Mutations in a minibinder against the LexA repressor

The starting design is a 63-residue minibinder, modelled with its second strand paired edge to edge with a strand of the repressor LexA from Verrucomicrobiota.

The target sequence, possibly a single domain, is: MRILHFIESYLQRHRRPPTVREIQHGCGFRSPRAVSYQLERLEAMGSISRQKNSRGILLQKQVEEGFPIPFFPAIPAGPPILMQEPDAGSVRLTPESLGIADRSACFAVRVRGSSMVGAGILDGDLALIEKRPFQEGQIVAALIDGECTLKRLVLDPADGFVLRSENPAFADLRPVRDLTIQGVLVAVVRKVI

The starting binder is: DAEERMARILNELFGVDKRPGESFEEFMRRVENAYPGDLRIDAWYDPEDDVLRIILRFYPPDQ

Folding the sequences together gives this model.
Amino acid sequence: MRILHFIESYLQRHRRPPTVREIQHGCGFRSPRAVSYQLERLEAMGSISRQKNSRGILLQKQVEEGFPIPFFPAIPAGPPILMQEPDAGSVRLTPESLGIADRSACFAVRVRGSSMVGAGILDGDLALIEKRPFQEGQIVAALIDGECTLKRLVLDPADGFVLRSENPAFADLRPVRDLTIQGVLVAVVRKVI
Amino acid sequence: DAEERMARILNELFGVDKRPGESFEEFMRRVENAYPGDLRIDAWYDPEDDVLRIILRFYPPDQ
């Protein structure tokens, strides 16, 4: 139970599963073997699954739902539906559909609110994010307090990197302990009915 | 390169592959025609923000 919550929180903050050592430190276990025992219990209960690498822990809901934010399944013969809500399921983007795997890791996020209207990004838009190094001036997906949001990355001479909404009603964000840049905005898809 | 990426996104969305020698505009029209409803696609590269923009307009059957 406590380990599962830590794994969930870690995934939200870092966009990758924790290692056994990170769990040991974060949860206060005396040894990696104590962590492994608990992971075996969680796996037996069906709460996680494990792959053979140092970051191979997968939450069961992550496995069942796929990567957290896609909704357009790549079905060659399927009807071209459905900018459905993300809770209708997730589809893992494959290396084949996006090119070579290491570079092609992408995900989608539904835009909520009006913080980026000055950049032509509206509530309800689908933002496509590429997991790659970011640069000043780019619009980035940032994980803040467990929620993904879009901000422009700005270099401030006094403050260094600042996260700016493209809406004057919203204040700039300074990097905080729980901030993670998840990737760079590369596409916006809008459904108009 | 921007057109190639937009074609991949439309393939993800609609399951239609761009053909060799087909222009991106021809491809978009073919996707619209393959869709069983009334669909219009506007897609372009925005160099100011370095972002691909794709707007899908779905019209109800009686509009």

Nothing here is measured in a laboratory: all structures and outcomes are computed. Binder residues L52, I54, L56 and F58 make backbone hydrogen bonds along target V186, V188, R190 and V192. The binder's first helix rests alongside, and salt bridges join binder R5 to target E130 and binder D49 to target R152. Each candidate is compared with the template, the best design up to that point.

The first candidate combines R53W and I55Q in the pairing strand, and is likely to be very detrimental to binding. In the template, R53 hydrogen-bonds to the backbone of target A119 and G120, while I55 lies against target R190. The variant cannot be placed reliably, and either substitution could be responsible.

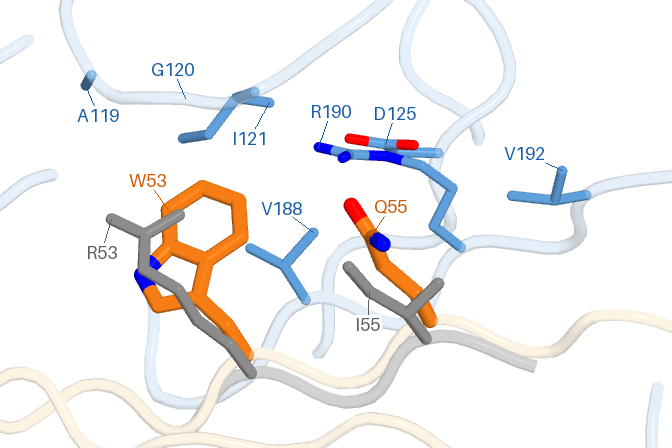
R53W and I55Q overlaid on the template's pose near target A119, G120 and R190, with old side chains gray, new ones orange and target residues blue. Only one of the repeated predictions is pictured each time, with dashes for its possible hydrogen bonds; the text goes by what most predictions agree on, which may be fewer bonds.

With E12S in the first helix and I54W in the strand, the design is predicted to be a much weaker binder. E12 ordinarily touches target S97, and I54 meets target V189. No dependable arrangement emerges. Tryptophan may crowd the paired strands, but its effect cannot be separated from the shortening at position 12.

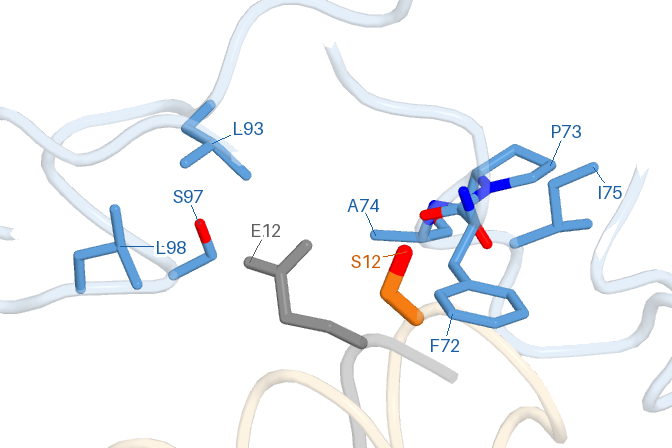
E12S overlaid on the template's pose near target L93, S97 and L98.

Under L52A, the modelled grip on the target neither tightens nor loosens appreciably. Alanine keeps the backbone hydrogen bonds to target V186 and V188 and still touches A187. This strand position apparently contributes through its main chain and needs little of leucine's bulk. The template retains leucine.

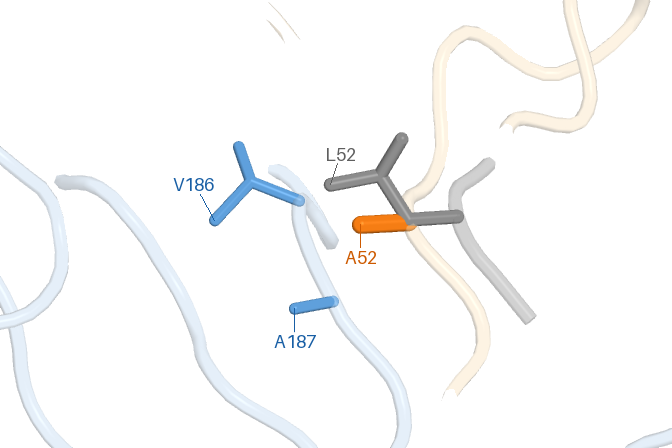
L52A beside target V186 and A187.

I54T seems, in the prediction, to hurt binding severely. Isoleucine sets a hydrocarbon side chain against target V189 while its backbone pairs with V188 and R190. Threonine is similarly branched but smaller and polar, and it yields no credible complex. The strand pairing may depend on nonpolar cover here.

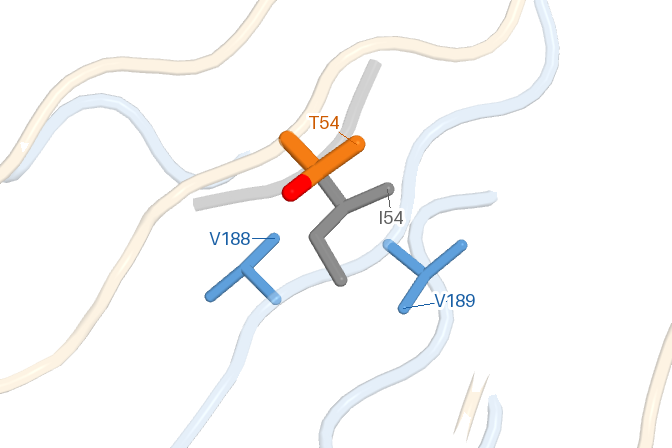
I54T overlaid on the template's pose beside target V188 and V189.

R53I is likely to be detrimental to binding. Arginine's side chain can donate hydrogen bonds to the backbone of target A119 and G120, which isoleucine's cannot. The binder adopts another orientation, with I53 against target K191, suggesting that arginine helps fix its position.

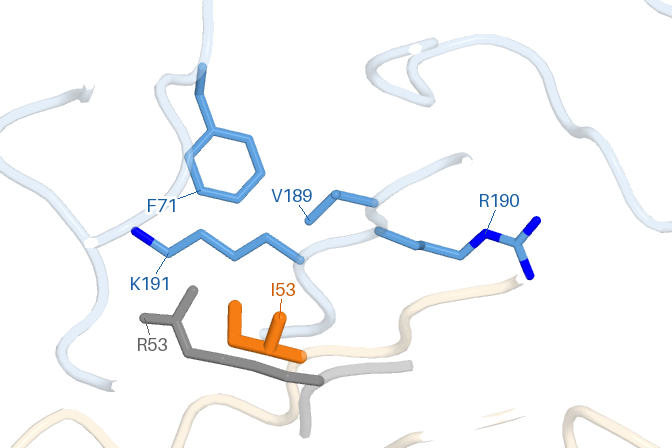
R53I near target R190 and K191, with the old binder overlaid on the new pose.

The L52Y candidate is predicted to bind far more weakly than the template. Leucine sits against target A187 amid the backbone pairing, and with tyrosine the placement becomes uncertain. Since alanine is tolerated, the likely problem is too little room for an aromatic ring.

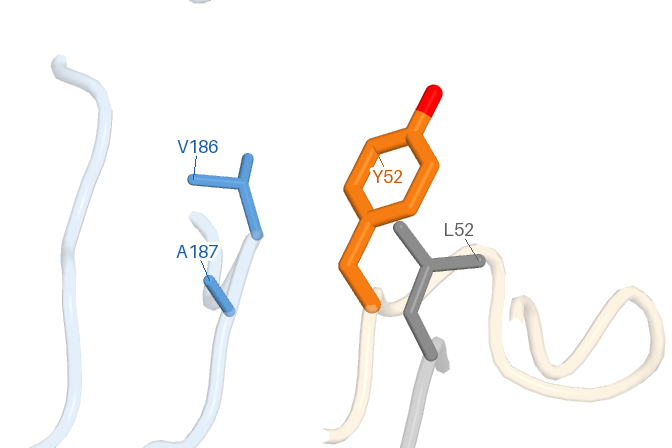
L52Y beside target V186 and A187.

With Y35I, in a binder loop, the predicted grip loosens greatly. Tyrosine lies against target P80, and aromatic faces often suit proline rings. Isoleucine offers no such face and gives no settled complex, though one lost contact may not explain so large an effect.

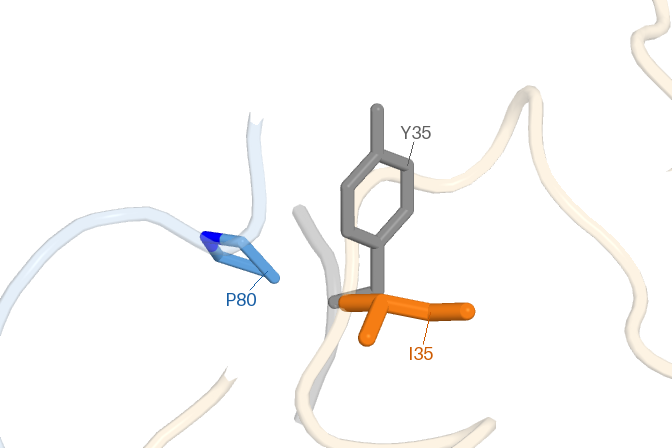
Y35I overlaid on the template's pose beside target P80.

Together, L13Y and F14M in the first helix seem to hurt predicted binding. L13 touches target F72, whereas Y13 reaches target L126 and V189. Neither residue at position 14 makes a lasting target contact. The binder moves and its I55 leaves target R190, so the new helix contacts may come at the strand's expense.

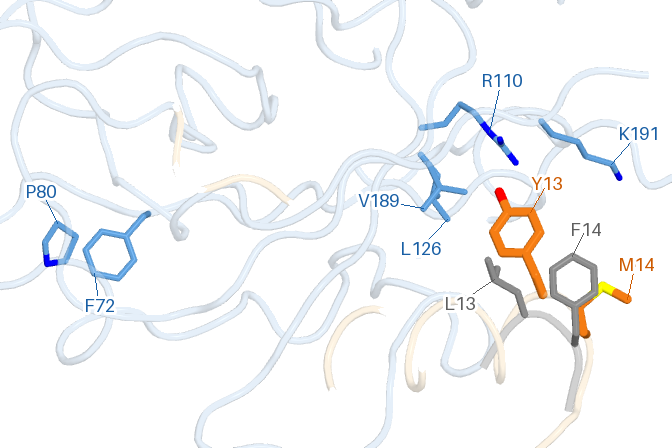
L13Y and F14M near target F72, L126 and V189.

I55W is likely to be strongly detrimental to binding. Isoleucine rests against target R190 from the pairing strand. Although tryptophan can stack on arginine, this variant finds no convincing position, perhaps because the rigid double ring is too broad for the site.

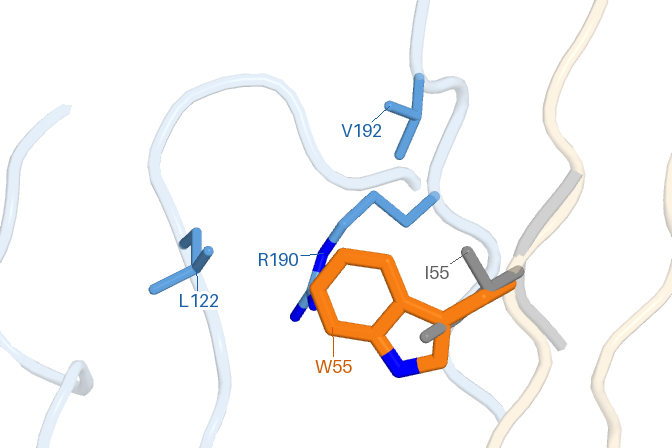
I55W overlaid on the template's pose near target R190 and V192.

The helix mutation F14Q gives a much weaker binder in the model. Neither side chain consistently touches the target, yet the binder shifts and its R57 loses target V192. Direct contacts do not explain this; phenylalanine may support the binder's own fold.

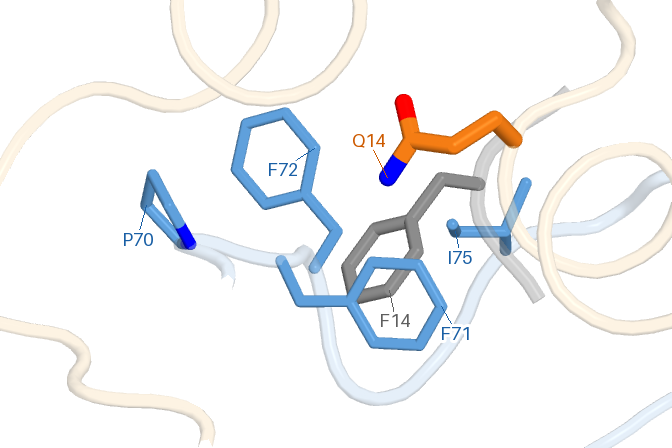
F14Q near target F71 and F72, with the old binder overlaid on the new pose.

When E12L accompanies L52R, the computed grip loosens sharply. The template's E12 meets target S97 and its L52 meets target A187, but the variant has no trustworthy placement. A long, charged arginine plausibly suits the space by A187 poorly, although the helix mutation may also contribute.

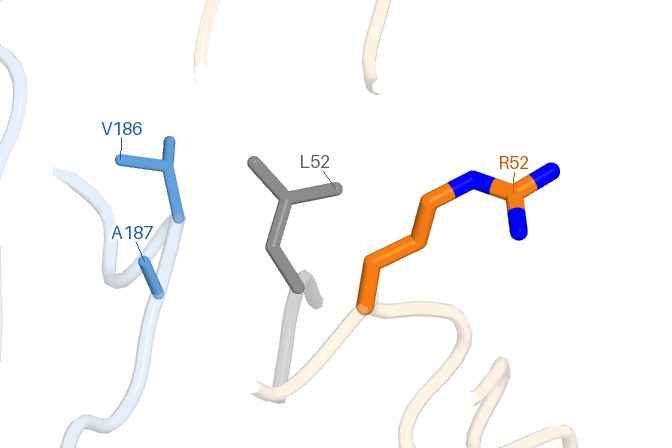
L52R overlaid on the template's pose beside target V186 and A187.

The strand pair R53Q and I55E seems to hurt binding badly in the prediction. It replaces both the arginine that bonds to target A119 and G120 and the isoleucine against target R190. The resulting complex is unresolved, and this candidate alone cannot apportion the loss.

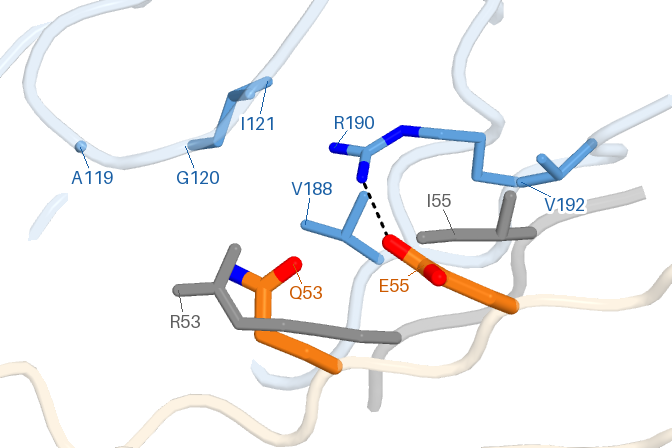
R53Q and I55E near target A119, G120 and R190.

I55E by itself is likely to be beneficial for binding. Where isoleucine merely touched target R190, glutamate forms a salt bridge with it and also contacts V192. The binder settles slightly differently: L13 gains target V91, R57 gains target I193, and F58 moves its backbone bond from V192 to I193. Charge pairing is the probable benefit, and the preceding loss now points to R53Q. I55E enters the template.

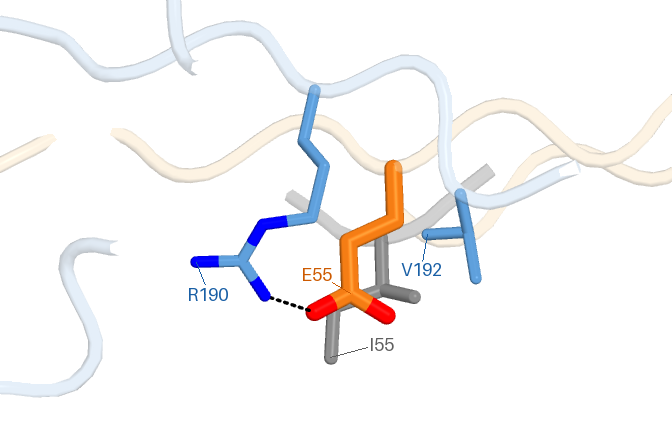
I55E beside target R190 and V192.

As a variant of this new template, E55S is predicted to be a far weaker binder. Serine is too short and lacks the charge to reproduce glutamate's contacts with target R190 and V192, and no reliable complex forms. It also lacks isoleucine's nonpolar surface, so it presumably offers neither way of engaging R190.

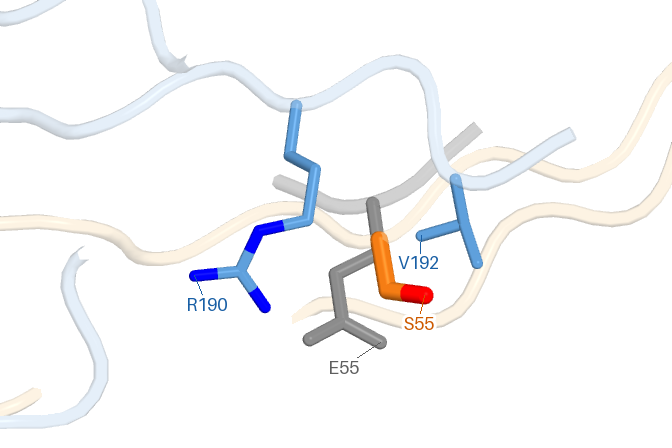
E55S overlaid on the template's pose beside target R190 and V192.

With I54D and R57M, both in the strand, the modelled grip loosens markedly. I54 pairs with target V188 and R190, and R57 lies along target V192 and I193. The variant's position is undetermined. A charge beside the target's valines would plausibly be costly, in keeping with I54T, but R57M is not examined alone.

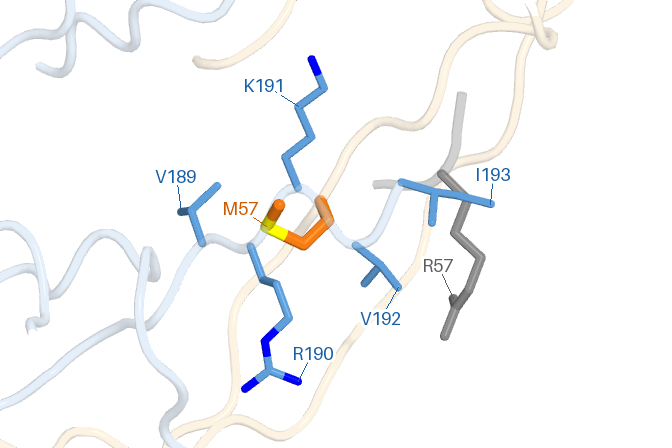
R57M overlaid on the template's pose near target V192 and I193.

D49Q in the loop and V51I in the adjoining strand together seem to help predicted binding. D49 touches target I139 and forms a salt bridge with R152; Q49 instead hydrogen-bonds to R152 and touches A119. Position 51 keeps target L185 and exchanges A187 for V186. The binder moves a little, and its L13 loses target V91. The slightly larger side chains may fit this end of the site better, though neither can be credited separately. Both join the template.

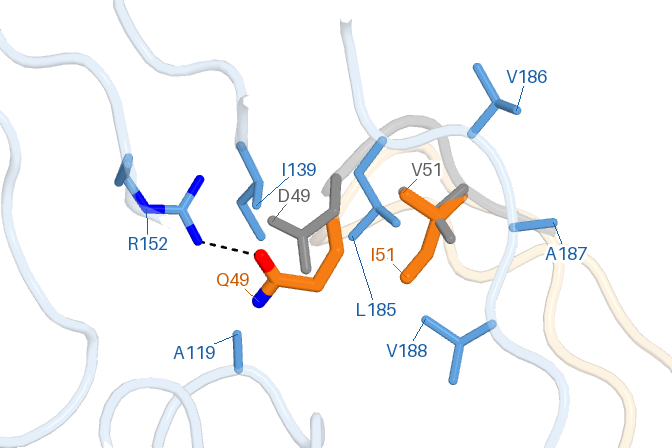
D49Q and V51I near target A119, R152, L185 and V186.

The combination of I51V and L52K is likely to be very detrimental to binding. Both strand positions keep their partners, target L185 and V186 for the first and V186, A187 and V188 for the second, yet the binder sits differently overall. These contacts do not explain the loss. Valine served in earlier templates, which casts suspicion on lysine without isolating it.

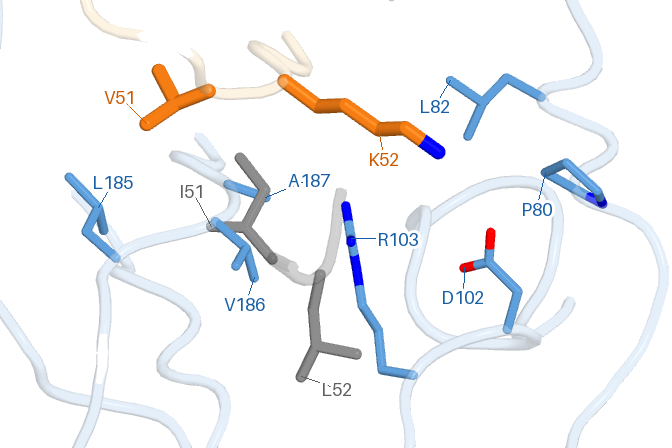
I51V and L52K near target L185, V186 and A187, with the old binder overlaid on the new pose.

The best design carries D49Q, V51I and I55E, and is predicted to bind far better than the starting design, through a confidently modelled interface.

Its sequence is: DAEERMARILNELFGVDKRPGESFEEFMRRVENAYPGDLRIDAWYDPEQDILRIELRFYPPDQ

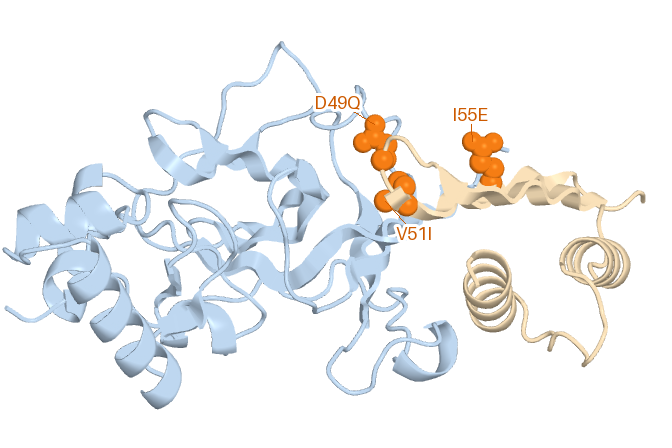
The final complex, with the target pale blue, the binder pale orange and the side chains of D49Q, V51I and I55E as orange spheres.

For this target, the predictions favor a binder strand whose positions 52, 54, 56 and 58 pair with the target backbone from V186 to I193. Along it, they favor a modest nonpolar residue at 52, isoleucine at 54 against target V189, arginine at 53 to reach the backbone of target A119 and G120, and glutamate at 55 to meet target R190. Glutamine at 49 and isoleucine at 51 are favored as a pair, near target R152 and L185. The helix completes the interface, with binder R5 bridging to target E130 and binder I9 against target L98 and L128.

The predictions also favor keeping binder F14 and Y35, although neither is a steady contact in the final complex. They argue against shortening or neutralizing R53, making 54 polar, placing tryptophan or serine at 55, and putting an aromatic ring at 52. Long basic side chains at 52 also look unfavorable, though they appear only alongside other mutations.